# A nanobody against a Gemmata TIGR03067 domain

The surface in question belongs to a TIGR03067 domain-containing protein from Gemmata. It is built mostly from strands, bordered by loops and a short helix, and mixes hydrophobic side chains with charged ones. All structures and binding changes here are computed predictions, not laboratory measurements.

Target, possibly one domain of the protein: MRIPLLTVLTTIALVLAPARGADETTEKELKRFQGEWKVVELTKDGETRKRDKLKDQAWSFKGDKLVPLDNKDDVATIKIDPSKKPAALDIIDKSGDRVESIYKFTGDDKLTICGQTDGKRPTEFAAKKGSGAMLFVLERVKK

Starting nanobody: EVQLVESGGGVVQPGGSLRLSCVASRIISSINNMAWYRQTPGNQRDWLATIAFMSIKEYADSVKGRFTVSRDNAKNTVYLQMNSLRPEDTALYYCRDEENGYWGQGTLVTVSS

The predicted pose of the binder on its target:
Amino acid sequence: MRIPLLTVLTTIALVLAPARGADETTEKELKRFQGEWKVVELTKDGETRKRDKLKDQAWSFKGDKLVPLDNKDDVATIKIDPSKKPAALDIIDKSGDRVESIYKFTGDDKLTICGQTDGKRPTEFAAKKGSGAMLFVLERVKK
Amino acid sequence: EVQLVESGGGVVQPGGSLRLSCVASRIISSINNMAWYRQTPGNQRDWLATIAFMSIKEYADSVKGRFTVSRDNAKNTVYLQMNSLRPEDTALYYCRDEENGYWGQGTLVTVSS
């Protein structure tokens, strides 16, 4: 008679359930966003604009808020899920409209965000012609 | 149904300022990619400014530094602040929903001494 010992292993997975750990991991990741960031590249419709065209564009992350520095009335709430592949970033405006995005950090001082306005989260960091995606490259403003 | 309504045009002196408004109807659920254009008689519409996702803004060289685009999502409204106006800024001004291709009917700006 064989005892199904494999059922015991499922209880260990519940101990590893990341409810509090995910909250702490998410809080740690959110701290990486904090501060001011200049937009150094924008790609849309297959065309890339560089910093000279974007030099007045900067964003501030404070807690869960994203504030464009040259239009502070356009504040949004962000939610992140670093457990997704690619990592997920939701940007929620004052009216509750949501832009589902992806993000990655390259070191501590470079942030890449890709979002689409049609409600589908991008699966790659690209803004090909006709896709409706926007790809942002940001660099931290050092103090 | 009218999807976009521009307002705020009028007559101003050179060096003056105007603020244009573009109110999007409720059927436009998102104003995440909106633009301003202008047109003089006999010419095609010229792109001036775009306000996009996360308030990324782009400007034509002819208006950079003088014009500012902004958005109020709660009012479903996009603005064009026009400063240091010149006679060559005289035109019919349109807003456009770049995602859906809707145009407003335009608002007239006249810059004249």

Numbering runs sequentially along each chain, without an antibody scheme. Substitutions are always in the binder, and each variant is compared with the working design, the best so far.

## The CDR2 loop

Problem: The starting design has no reliable pose, so I56 has no assignable contacts. Estimate whether I56L improves, impairs or maintains binding.

Solution: It likely maintains predicted binding. Swapping these similar hydrophobic side chains leaves the pose unresolved, and the working design stays.

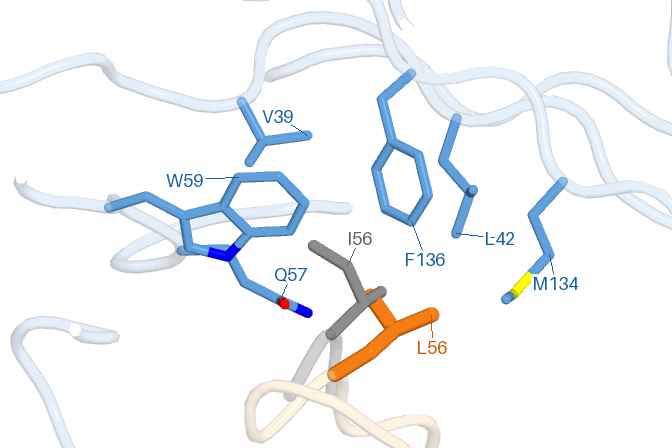
I56L near target V39, W59 and F136, with the old side chain gray, the new one orange and target residues blue. Throughout, dashed lines are the polar contacts of just the one model drawn; the description keeps to bonds found in a majority of the models.

Problem: F53 also lacks defined contacts. Would F53I disrupt binding?

Solution: No, predicted binding looks undisturbed. I53 settles against target I91, V99 and F136, suggesting a hydrophobic patch, but brings no clear gain and is not kept.

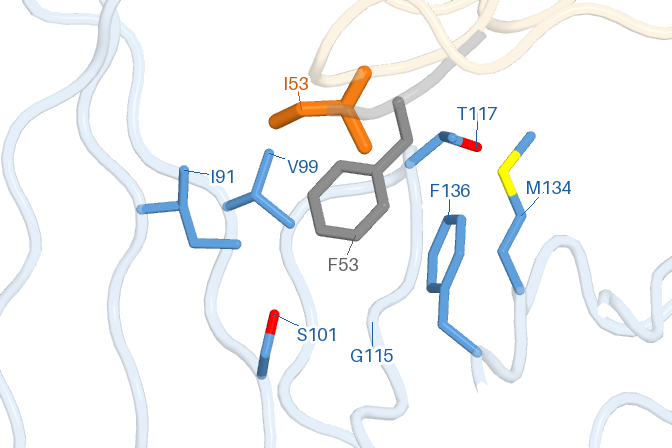
F53I near target I91, V99 and F136.

Problem: S30 in CDR1, F53 and I56 have no established partners. Does S30Q/F53S/I56R bind more tightly than the working design?

Solution: No, less tightly in the prediction, and the pose remains uncertain. Losing two hydrophobic side chains may hurt, though no substitution is isolated.

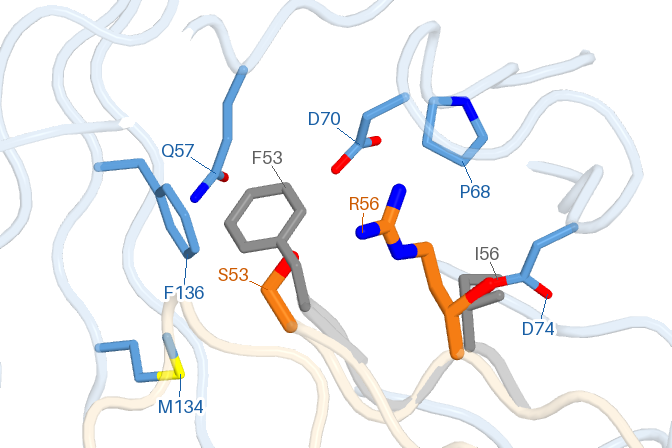
F53S and I56R, with old and new binders overlaid, near target D70, M134 and F136.

Problem: The partners of S55 are still unknown. Estimate the effect of S55E.

Solution: It likely impairs binding. The model finds no dependable pose, so contacts cannot explain the drop.

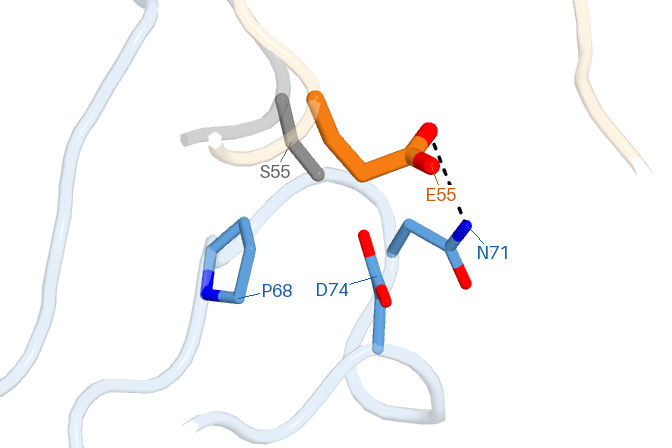
S55E near target P68, N71 and D74.

## CDR1 and its CDR2 neighbors

Problem: N32 has no defined contacts either. Would N32D disrupt binding?

Solution: No, predicted binding is about the same. The added charge does not settle the pose and is not adopted.

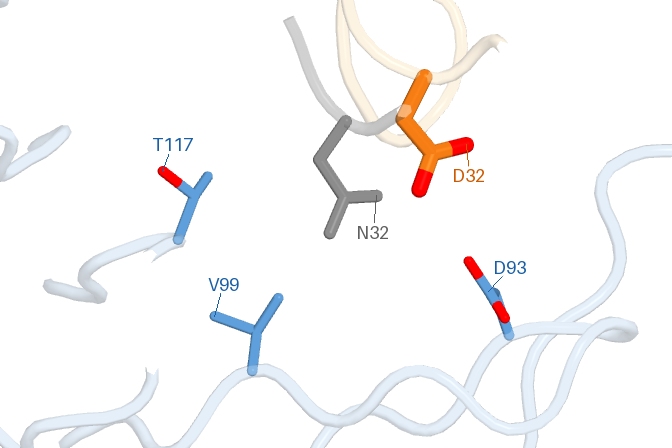
N32D near target D93, V99 and T117.

Problem: N33 is likewise unplaced. Does N33T bind more tightly?

Solution: Yes, it is predicted to, and it becomes the working design. The binder now has a defined pose, yet T33 makes no consistent target contact. It may help indirectly by shaping the loop.

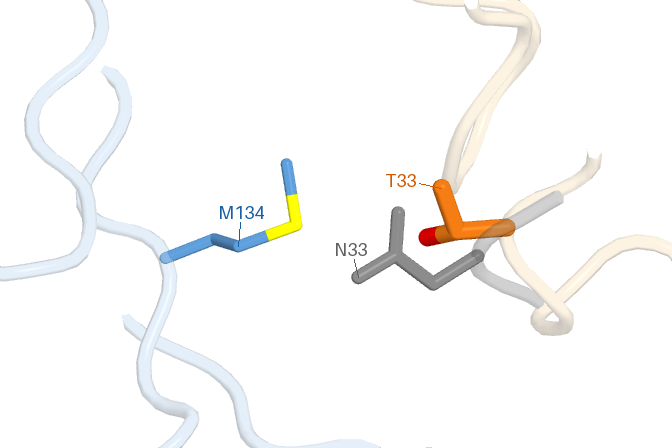
N33T near target M134.

Problem: S29 hydrogen-bonds to target D93 and D97, I31 rests on target V99 and T117, and E58 forms salt bridges with target K44 and R49. Estimate the effect of S29N/I31M/E58S.

Solution: It likely impairs binding severely. The pose is no longer reliable. Three contact points change together, so the blame cannot be divided.

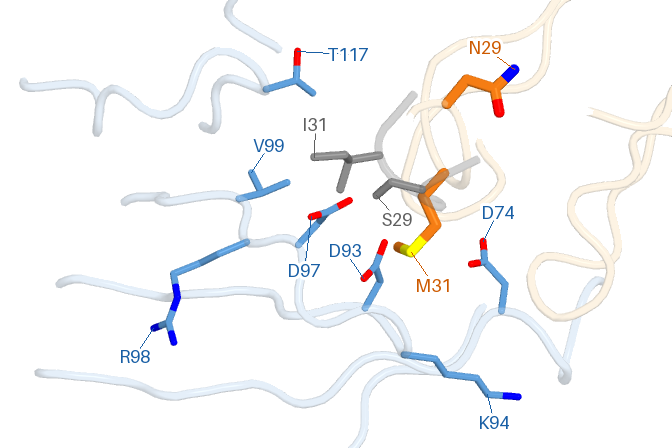
S29N and I31M in an overlay, near target D93, D97 and V99.

Problem: S55 touches target P68 and hydrogen-bonds to target N71 and D74. Would S55T disrupt binding?

Solution: Yes, predicted binding weakens, and the pose becomes uncertain. Threonine retains a hydroxyl, so its extra methyl may crowd a tight polar site.

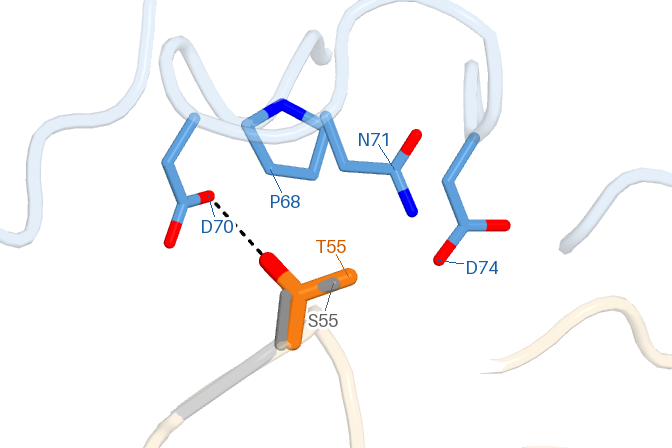
S55T near target P68, N71 and D74.

Problem: S30 hydrogen-bonds to target D74 and D93. F53 covers target I91, V99, M134 and F136, while I56 meets target V39, Q57, W59 and F136. Does S30A/F53Y/I56L bind more tightly?

Solution: No, far less tightly by prediction, with no dependable pose. Removing the S30 hydroxyl or reshaping either large side chain could be responsible.

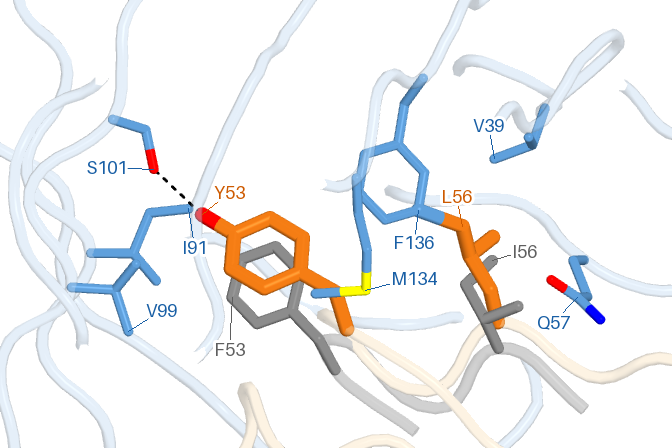
F53Y and I56L near target V39, V99 and F136.

## CDR2 along the target's strands

Problem: F53 lies on target I91, V99, M134 and F136. Estimate the effect of F53Y alone.

Solution: It likely improves binding and joins the working design. Y53 trades target I91 for T117 and keeps the other three. Its ring probably preserves the packing while its hydroxyl suits the patch's polar edge. The previous loss therefore seems to involve S30A, I56L or the combination.

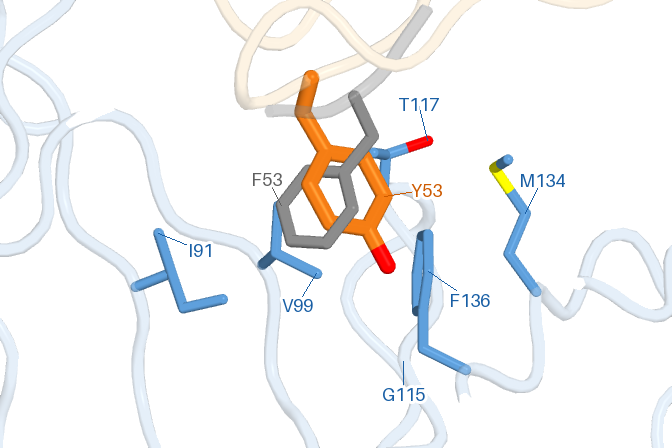
F53Y near target V99, T117, M134 and F136.

Problem: S55 sits against target P68, hydrogen-bonded to target N71 and D74. Would S55Y disrupt binding?

Solution: Yes, in the model it does. Y55 leans on P68 and D74 without those bonds. The binder shifts, and although S30 and Y53 find new hydrogen bonds, CDR1 loses contacts with target D93. Glutamate, threonine and tyrosine all fare worse than serine, suggesting limited room.

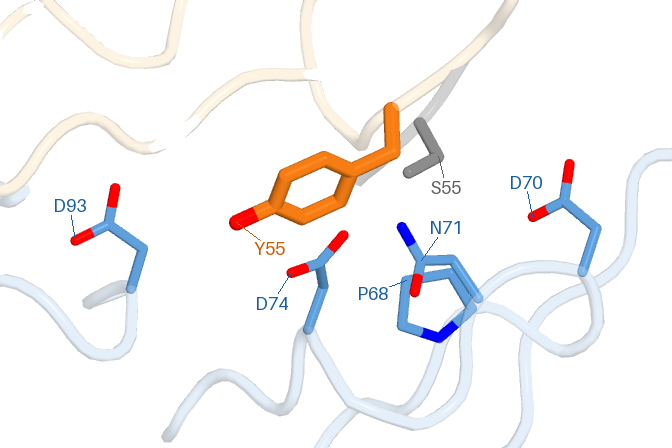
S55Y near target P68, N71 and D74.

Problem: M54 nestles among target W59, L66, V67, P68, A76 and I91, with a backbone hydrogen bond to W59. Does M54E bind more tightly?

Solution: No, predicted binding is far weaker, and no reliable pose survives. Burying a carboxylate in this hydrophobic pocket would probably cost it water without offering a compensating charge.

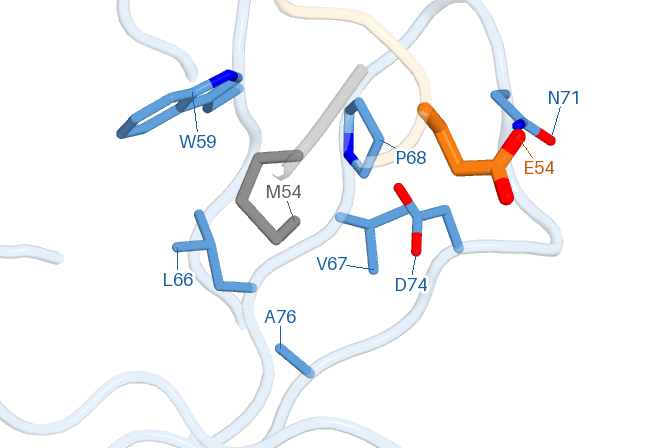
M54E in an overlay, near target W59, L66 and A76.

Problem: A52 touches target M134. Estimate the effect of A52P.

Solution: It likely impairs binding greatly, leaving the pose unresolved. Proline restricts the backbone and lacks an amide hydrogen, so it may distort CDR2.

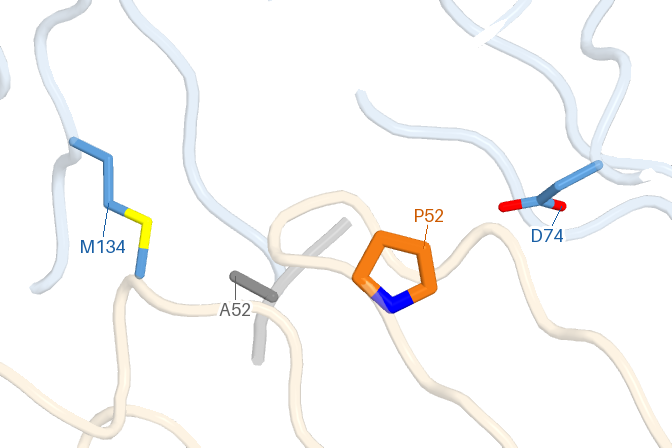
A52P near target D74 and M134.

Problem: E58 lies against target L42 and forms a salt bridge with target K44. Would E58L disrupt binding?

Solution: No, it enhances predicted binding and is carried forward. L58 contacts target L42 and R49. In the binder's framework, D61 gains a salt bridge to target K53, and K64 a hydrogen bond to the backbone of target D52. Nonpolar packing and these additions apparently outweigh the lost charge pair.

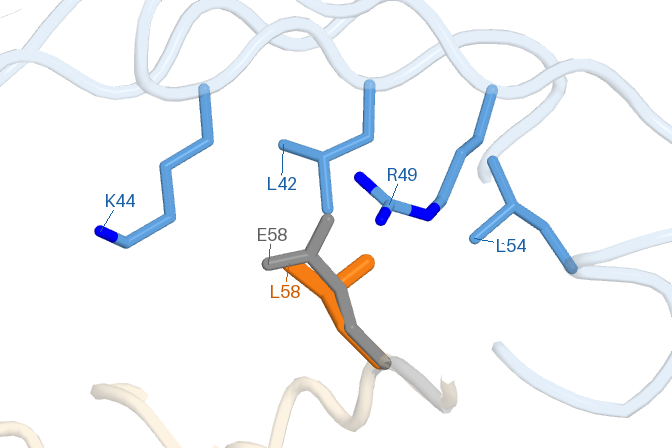
E58L near target L42, K44 and R49.

## The two loops side by side

Problem: I31 contacts target D93, D97, R98, V99 and T117. Does I31F bind more tightly?

Solution: No, less tightly in the prediction. F31 reaches target I91 and I92 but leaves R98 and T117. Binder Y53 gains contact with target T117, while binder M54 loses target V67. In this setting, the ring may unsettle neighboring packing.

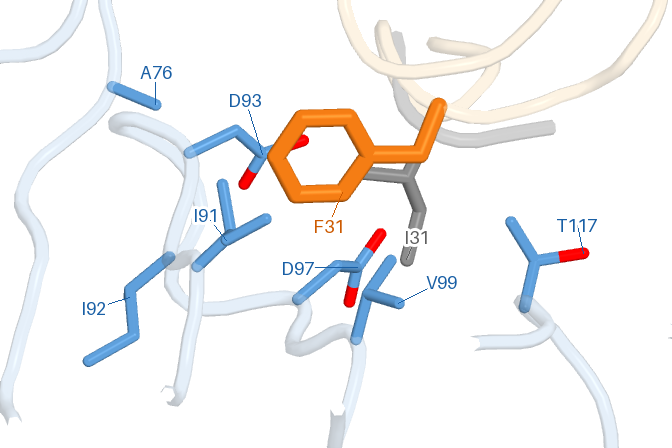
I31F near target I91, I92 and V99.

Problem: I31 has those same partners, A52 touches target M134, and L58 meets target L42 and R49. Estimate the effect of I31F/A52L/L58Y.

Solution: It likely improves binding and becomes the working design. F31 reaches target I91 and I92 while retaining R98. L52 spans target L42, K44, M134 and F136, and Y58 keeps leucine's partners. Binder S55 switches its hydrogen bond from target N71 to D70, and binder S29 loses its bond to target D93. Since I31F alone hurts, the gain presumably needs A52L, L58Y or both, perhaps through fuller packing.

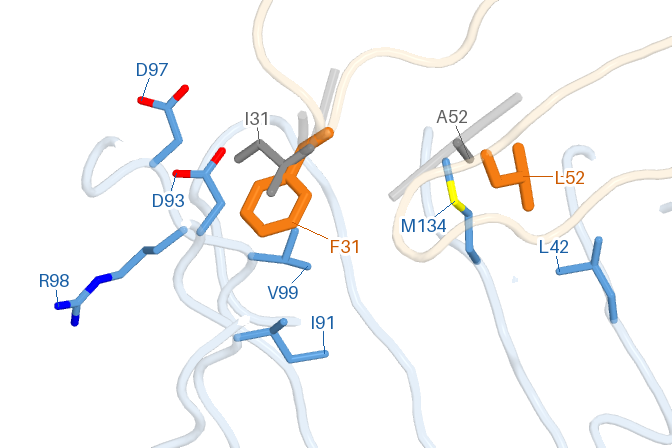
I31F and A52L near target L42, I91, V99 and M134.

Problem: Y53 covers target V99, T117, M134 and F136. K57 has a backbone hydrogen bond to target Q57 and a salt bridge to target D70, and Y58 touches target L42 and R49. Would Y53F/K57T/Y58L disrupt binding?

Solution: No, computed binding looks undisturbed, and the working design stays. F53 exchanges target T117 for W59 and I91. T57 keeps only the backbone bond, and L58 only R49. Binder L52 loses some packing while CDR1 gains contacts, so the changes may cancel.

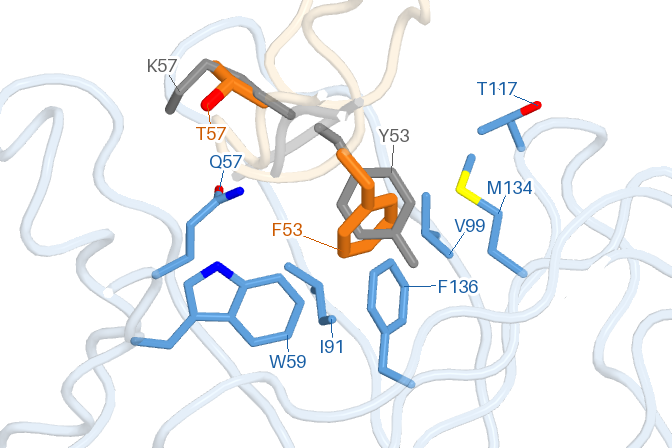
Y53F and K57T near target Q57, W59 and F136.

Problem: F31 covers target I91, I92, D93, D97, R98 and V99. Y53 spans target V99, T117, M134 and F136, and I56 meets target V39, W59 and F136. Does F31I/Y53H/I56L bind more tightly?

Solution: No, far less tightly by prediction. I31 touches only target D97, V99 and T117, and H53 only V99, while L56 keeps isoleucine's partners. Binder L52 and M54 each lose a contact too. Thinner hydrophobic coverage is a plausible cause, though no substitution can be singled out.

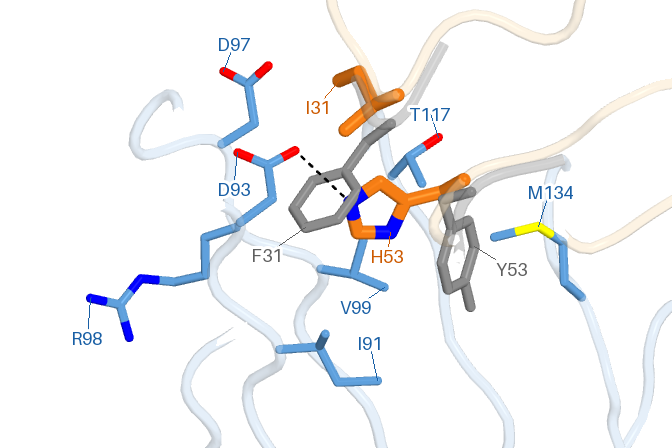
F31I and Y53H near target I91, V99 and M134.

## The whole interface

The best design carries I31F/N33T/A52L/F53Y/E58Y relative to the start. Its predicted binding is far better, and its interface is modelled with confidence.

Final nanobody: EVQLVESGGGVVQPGGSLRLSCVASRIISSFNTMAWYRQTPGNQRDWLATILYMSIKYYADSVKGRFTVSRDNAKNTVYLQMNSLRPEDTALYYCRDEENGYWGQGTLVTVSS

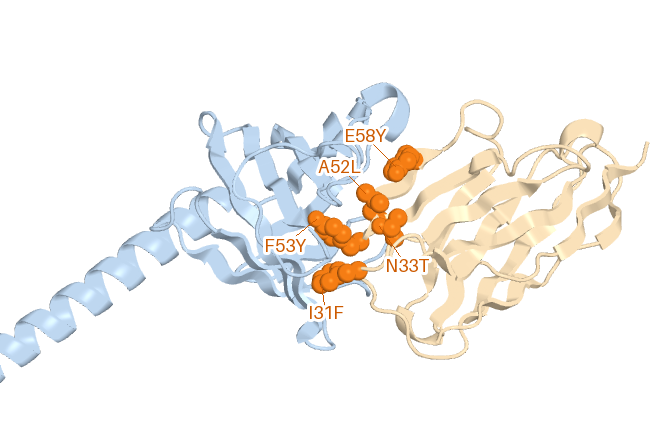
The final complex, with the target pale blue, the binder pale orange and the substituted side chains as orange spheres.

The predictions favor a broad hydrophobic surface supplied mainly by CDR2. Binder M54 fills the pocket by target W59, L66 and A76, and I56 lies against target V39, W59 and F136. Position 53 suits an aromatic ring, preferably tyrosine, over target V99, M134 and F136. Position 58 does well with leucine or tyrosine against target L42 and R49. Phenylalanine at 31 is favored only in company, here with leucine at 52.

Around this core, the modelled interface uses small polar side chains: serines 29 and 30 beside target D97 and D93, and serine 55 beside target D70. Threonine at 33 helps without steady contact. The predictions argue against a negative charge at 54, proline at 52 and larger side chains at 55.